Fitting a nanobody to a CBS domain-containing protein

A phenylalanine sits in a loop of our target, a CBS domain-containing protein from Bacteroidota, in a site built from helices and neighbouring strands. The binder is a 112-residue nanobody. Every structure and outcome here is computed, so even a convincing change in binding remains an unmeasured prediction.

Target: MEAQNVTRFRLTVKGNVKMLTMMDSFATEGRYELSARGANSMRPELQEYVLEEKEVKLTDYFDPNTYQLIEYVNRLASIYNRQHICISKDGAIRGLLNLPEIKTKWEGLKKELMQVNPVAAFEVIRHRDREMDQPVAIIDNLSNTHFMQLFLSDYGAQQELPAKRQTATPDRMGIGFMMPVVQTFRKDQREAGYTIHTEAVLDNSGRIDKGMITRVTGQQELDIRHFTRGSFQHTADGVLQSAEMTVFEQLNEEYKSDLYLQLEKIG

Starting nanobody: EVQLVESGGGLVQAGGSLRLSCVASGIGASTYGMAWYRQPPGNERDWVATILLFSLIYADSVKGRFTVSRDNAKNTLYLQMNSLEPEDTATYYCWDWLKEIWGQGTLVTVSS

In silico complex, binder last:
Amino acid sequence: MEAQNVTRFRLTVKGNVKMLTMMDSFATEGRYELSARGANSMRPELQEYVLEEKEVKLTDYFDPNTYQLIEYVNRLASIYNRQHICISKDGAIRGLLNLPEIKTKWEGLKKELMQVNPVAAFEVIRHRDREMDQPVAIIDNLSNTHFMQLFLSDYGAQQELPAKRQTATPDRMGIGFMMPVVQTFRKDQREAGYTIHTEAVLDNSGRIDKGMITRVTGQQELDIRHFTRGSFQHTADGVLQSAEMTVFEQLNEEYKSDLYLQLEKIG
Amino acid sequence: EVQLVESGGGLVQAGGSLRLSCVASGIGASTYGMAWYRQPPGNERDWVATILLFSLIYADSVKGRFTVSRDNAKNTLYLQMNSLEPEDTATYYCWDWLKEIWGQGTLVTVSS
Repeated sequence: MEAQNVTRFRLTVKGNVKMLTMMDSFATEGRYELSARGANSMRPELQEYVLEEKEVKLTDYFDPNTYQLIEYVNRLASIYNRQHICISKDGAIRGLLNLPEIKTKWEGLKKELMQVNPVAAFEVIRHRDREMDQPVAIIDNLSNTHFMQLFLSDYGAQQELPAKRQTATPDRMGIGFMMPVVQTFRKDQREAGYTIHTEAVLDNSGRIDKGMITRVTGQQELDIRHFTRGSFQHTADGVLQSAEMTVFEQLNEEYKSDLYLQLEKIG
Repeated sequence: EVQLVESGGGLVQAGGSLRLSCVASGIGASTYGMAWYRQPPGNERDWVATILLFSLIYADSVKGRFTVSRDNAKNTLYLQMNSLEPEDTATYYCWDWLKEIWGQGTLVTVSS
């Protein structure tokens, strides 16, 4: 069916994380192809998309000892490079339609990992095998990847504007808690299109498991903060041309994360 | 040649905390691909946690209690151990994921 519209994007990501004495930064550039596949035949309120991650590379160069590790991590992620998903109007992934394909790719990759570095592979394989039996966890993880944060946020916002939503997102430092936030979305009309603006701040009425945070980090004094700001520029016909998003998150002065995302349509 | 030296082990009461260090030295030393293992007395070496670039993976037995971090300026990997239990008693080893090199270990004893 020619109704398939393939849009190509470049995504730039820059991140900084401080966790006590750990201070890491990274920068990546990636190319993505997004294809609209229309309404799901069984659940017509859901829209289908295929996302293909074509190439993602670190643009912050490390020494040669890190190249092999980068390739290993990229190979682990490659089983998810093609995602056939169902999305509800609120911007949530409700299904991963190509999970059997992903599992087949995983079985093949597992054999390769055992041939190259079997000692390191055992624990990664055990972890990933468990993950393959947990589709909800896979969907949650995919929903929080950098491209999806932009795409799903924009998709949901376009359905109902202006909007204010209370929700929760995984913490940006991998501690393991959900950050409660209040998201707002607004639309600015322009002569040649429109821009959707988003902000998110900590939801003071939300619950945070501070005991778990203290237990994992050892930090007794918490000053939890969250700030997201983003913009999504569209043509008059609703075609996304570019997006930017900045995410700041803090547990206290010793635990901070900054993330910058920039998306550009390239074809 | 890369060398790994662990330190920070000792005796601690249950419920307490301890921070282990692993200093990586030598040409090509890196903390981006490393792991912590532990060997309880009279038992096999068990995996504890792995850091691969910016991804952290923990064994179920320590998840929510232990945290891995690094200081790139010092080529040092850390294991922050909180809410320690007697079953955490072991010699703790760091391991270079790519070069497959072990440190000599540091003993942690958790008393009740």

Numbering runs sequentially along each chain, without an antibody scheme. That phenylalanine is target F62. Each candidate makes substitutions in the incumbent, the best design so far, and is compared with it.

1. Problem: What do L52Q and F54L do together in CDR2? Solution: The candidate is predicted to bind far worse, with no reliable pose. In the incumbent, L52 grazes target L69 and V73, while F54 rests against target D24, F26 and F62. Glutamine brings a polar group to a greasy surface, and leucine gives up an aromatic ring beside two others. Either could be costly, and the starting design stays.

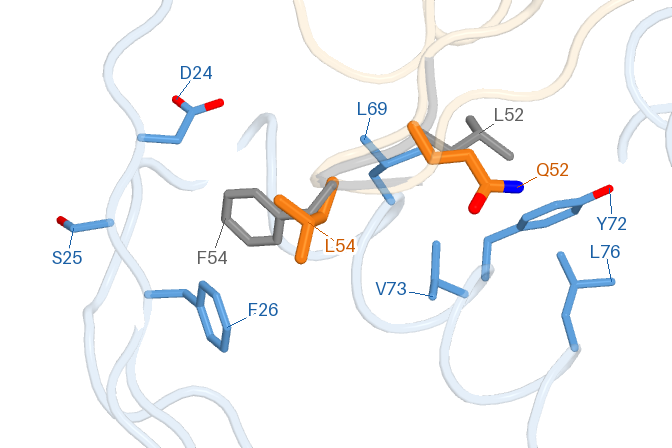
L52Q and F54L overlaid on the incumbent's pose near target F26, L69 and V73, with old side chains gray, new ones orange and target residues blue. These views use one predicted model apiece and draw its polar contacts as dashes; only those that persist from model to model count as bonds in the text.

2. Problem: How do G28A and Y32R in CDR1 fare with L53M in CDR2? Solution: Predicted binding is much worse, and no dependable pose emerges. Binder G28 ordinarily brushes target N65, Y32 leans on target F62, and L53 nestles among target L69, I70 and V73. Replacing a ring with a charge, or branched leucine with flexible methionine, may loosen this hydrophobic fit. All three are dropped.

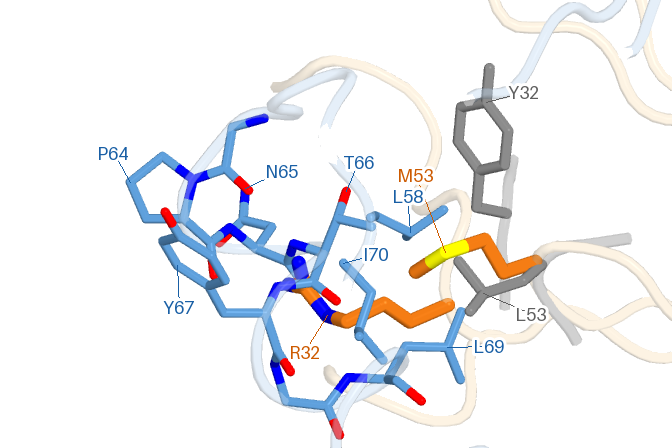
Y32R and L53M overlaid on the incumbent's pose near target T66, L69 and I70.

3. Problem: What about G28Y in CDR1, with L53E and I57T in CDR2? Solution: This candidate is predicted to bind far worse and cannot be placed with confidence. Glutamate would put a charge against target L69, I70 and V73, making it a natural suspect. But tyrosine also adds bulk near target N65, and threonine shortens a side chain that skims target H127, so the blame is unresolved. The incumbent stands.

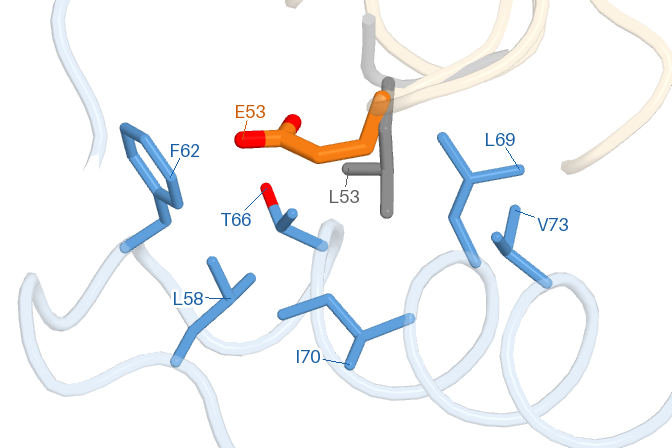
L53E overlaid on the incumbent's pose beside target L69, I70 and V73.

4. Problem: What happens with Y32N, F54G and W97F, one in each CDR? Solution: The model predicts far worse binding and offers no trustworthy pose. Binder Y32 and F54 both meet target F62, and W97 lies against target Y72 and A120. Removing two rings and shrinking the third probably sacrifices too much packing surface. None is kept.

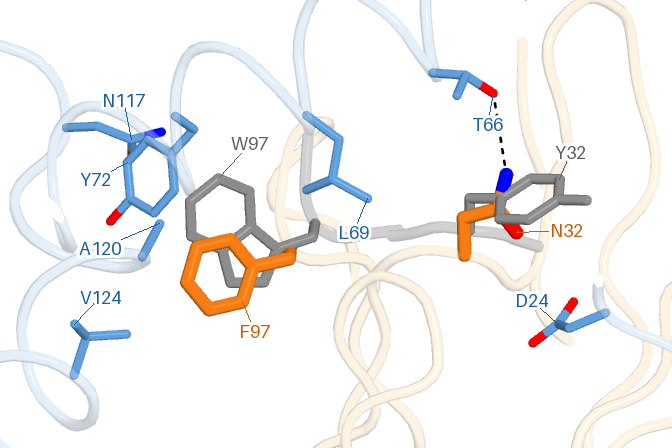
Y32N and W97F with target D24, T66, Y72 and A120.

5. Problem: Does K99Q in CDR3 make a difference? Solution: It is predicted to bind about the same. Neither lysine nor glutamine holds a lasting contact with the target here, which suggests the positive charge matters little in this design. The incumbent keeps its lysine.

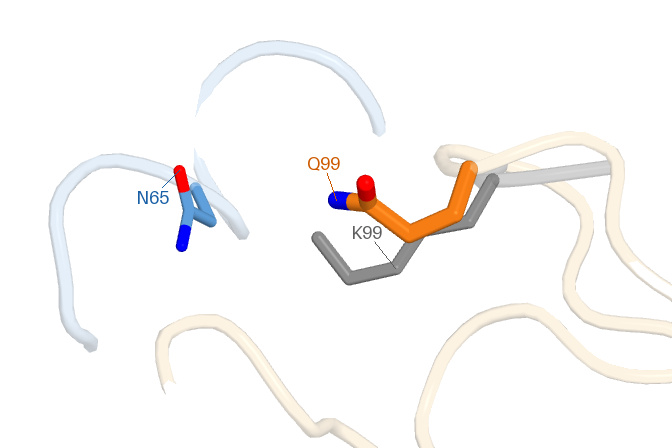
K99Q near target N65.

6. Problem: Where do S30F in CDR1 and L98P in CDR3 lead? Solution: Much worse binding is predicted, without a convincing pose. Binder S30 lightly touches target T66, and L98 sits against target Q68 and L69. Phenylalanine may crowd the first spot, while proline shortens the reach and restricts the backbone at the second. Both are discarded.

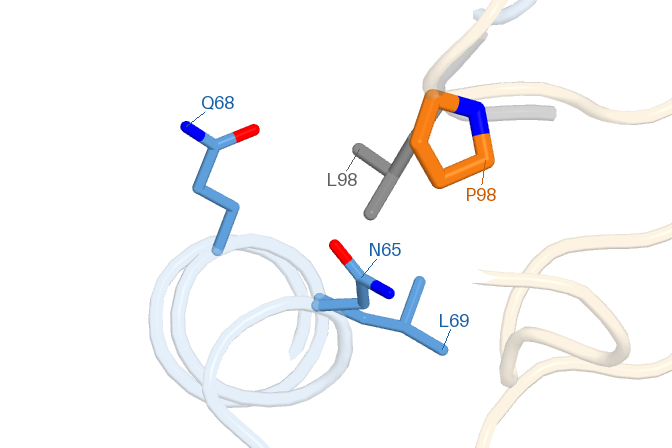
L98P overlaid on the incumbent's pose near target Q68 and L69.

7. Problem: What does W95V do in CDR3? Solution: The candidate is predicted to bind better. Tryptophan packs against target V119 and A120, whereas valine makes no steady contact in this model. In exchange, binder L98 reaches target Y72 and binder E100 settles against target V119. The smaller side chain seems to let the rest of the loop sit closer. With only one substitution, the credit is clear, and this becomes the incumbent.

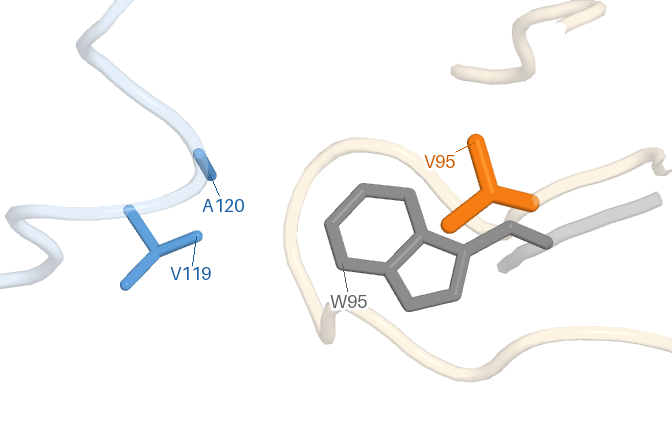
W95V beside target V119 and A120.

8. Problem: How does L52I in CDR2 combine with E100M in CDR3? Solution: The pair is predicted to bind worse. Leucine only grazes target L69, V73 and L76, while isoleucine packs against L69. Methionine keeps glutamate's contact with target V119. Binder D71 also gains target T21, and W97 gains target L69. These contacts do not explain the decline, and the W95V design remains.

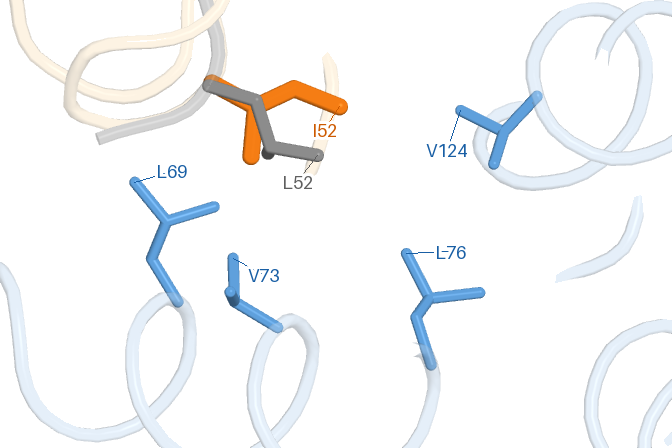
L52I among target L69, V73, L76 and V124.

9. Problem: What if L52I comes with S55E and L56I, all in CDR2? Solution: Binding is predicted to be better. The pose shifts, and I52 now packs against target V124, a suitable partner for a branched hydrocarbon. E55 brushes target H127, where serine had no steady contact, and position 56 stays out of contact. Binder W97 gains target L69 and A121. Meanwhile F54 loses target F26, binder S69 loses target M22, and binder N82 loses its hydrogen bond to the target R215 backbone. All three substitutions enter the incumbent. L52I is evidently tolerable in this company, which casts suspicion on E100M in candidate 8 without proving the case.

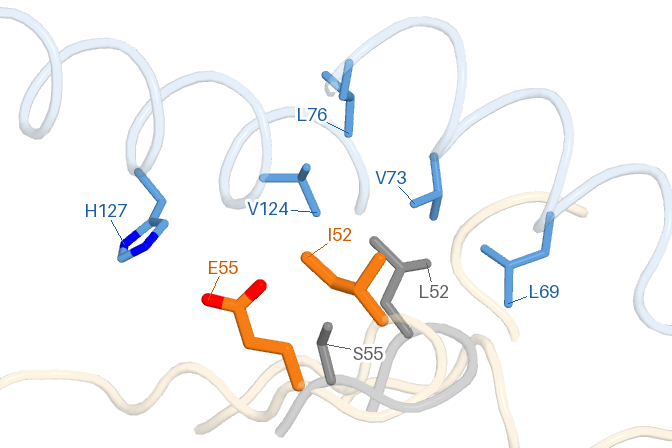
L52I and S55E near target L69, V124 and H127.

10. Problem: How do Y32N, F54G and W97F fare on this updated incumbent? Solution: Again the prediction is far worse binding, with no reliable pose. By now Y32 hydrogen-bonds to target D24 and packs against D24, F62 and T66. F54 meets target D24 and F62, and W97 spans target L69, Y72, A120, A121 and V124. The repeated result suggests that these rings matter as a group, though it singles out none. They stay.

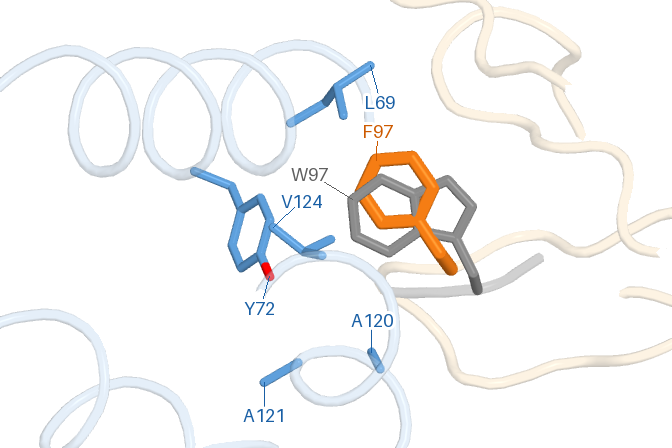
W97F among target L69, Y72, A120, A121 and V124.

11. Problem: What comes of G28Q in CDR1 and E100H in CDR3? Solution: The candidate is predicted to bind much worse, and its placement is uncertain. In the incumbent, G28 skims target N65 and E100 rests on target P118. Glutamine may deny CDR1 a shape that glycine allows, or histidine's ring may fit poorly beside the proline. Neither is carried forward.

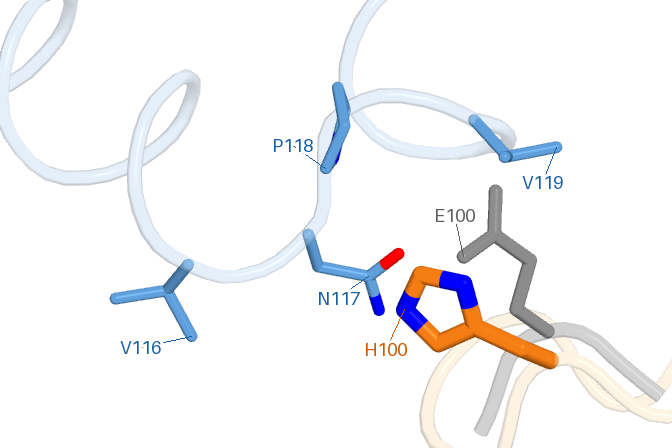
E100H near target N117, P118 and V119.

12. Problem: What do I27N and T31I do in CDR1? Solution: Together they are predicted to bind better. N27 lightly touches target N65, where isoleucine had no steady contact, and position 31 remains unengaged. The larger changes lie elsewhere: binder S30 packs against and hydrogen-bonds to target T66, and framework Y37 hydrogen-bonds to the target A120 backbone. The pair may reshape CDR1 and adjust how the nanobody sits. Both join the incumbent.

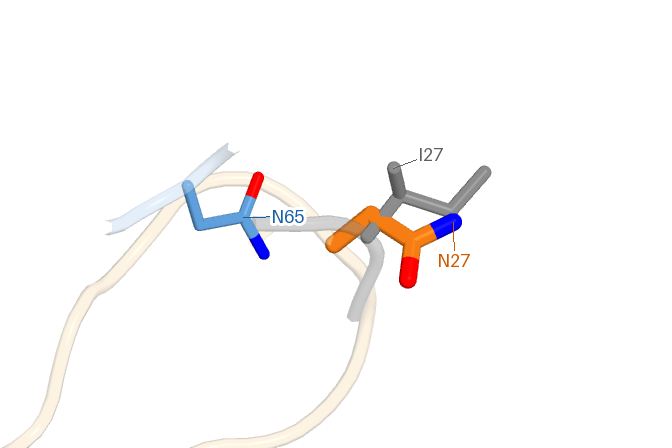
I27N beside target N65.

13. Problem: What follows from N27Y in CDR1 and T50G in CDR2? Solution: Predicted binding is far worse. Position 27 loses its light touch on target N65, and position 50 its touch on target V124. Binder I52 trades target V124 for V73, S30 stops packing against target T66, and Y37 loses its bond to target A120. Added bulk in one loop or lost support in the other may unsettle the fit. The incumbent holds.

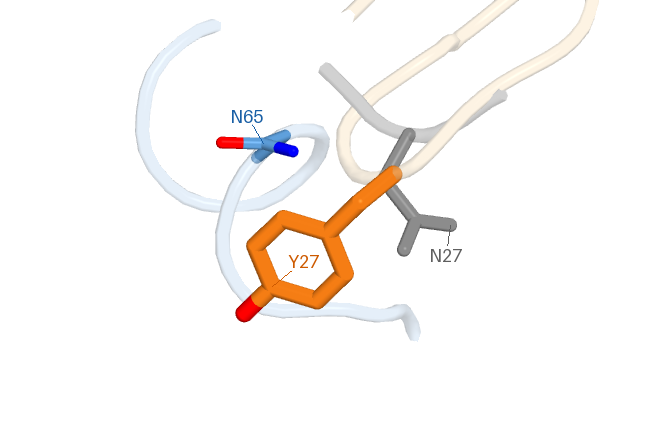
N27Y near target N65.

14. Problem: How do G28D and G33N play out in CDR1? Solution: This pair is predicted to bind far worse. Aspartate brushes target N65 much as glycine does, while N33 packs against target L69, which G33 only grazes. Binder I52 gains target Y72 and V73, and the L98 backbone hydrogen-bonds to target N117. However, S30 loses both its packing and its bond to target T66, and Y37 loses its bond to target A120. The new side chains may displace the loop at the expense of those bonds. Neither is kept.

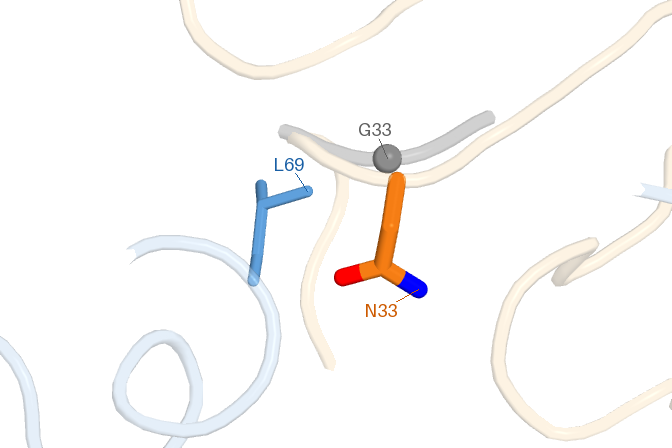
G33N against target L69.

The best design is candidate 12, carrying I27N, T31I, L52I, S55E, L56I and W95V. It is predicted to bind far better than the start, with a confidently modelled interface.

Final nanobody: EVQLVESGGGLVQAGGSLRLSCVASGNGASIYGMAWYRQPPGNERDWVATIILFEIIYADSVKGRFTVSRDNAKNTLYLQMNSLEPEDTATYYCVDWLKEIWGQGTLVTVSS

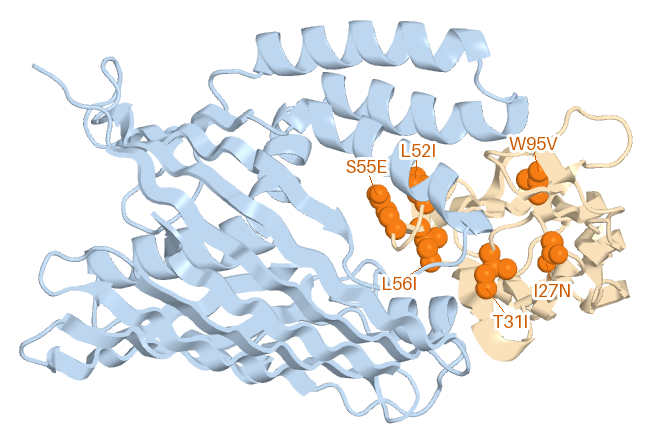
The final complex, with the target pale blue, the binder pale orange and side chains that differ from the start as orange spheres.

What does this target want? The predictions favor hydrophobic side chains against its helices: binder L53 on target L69, I70 and V73, I52 on target V124, and W97 and L98 around target L69 and Y72. They favor aromatic rings at binder 32 and 54 around target F62. At binder 95, compact valine beats tryptophan, and in the final model it packs against target A120.

Polar contacts complete the modelled fit. Binder S30 bonds to target T66, while Y37, K99 and E100 bond to the backbone of target A120, N65 and V119, respectively. In the framework, left unchanged throughout, R70 forms a salt bridge with target D24, N72 hydrogen-bonds to it, and T67 and N82 hold the target backbone around R215 and V216.

The predictions argue against stripping the aromatic rings, placing charge at binder 53 or proline at 98, adding bulk at 27 or 30, and replacing G28, G33 or E100. Each of these warnings comes from substitutions made in combination, so none is established alone. Above all, the predictions favor keeping the whole interface seated, even when a substitution offers a new contact in one corner.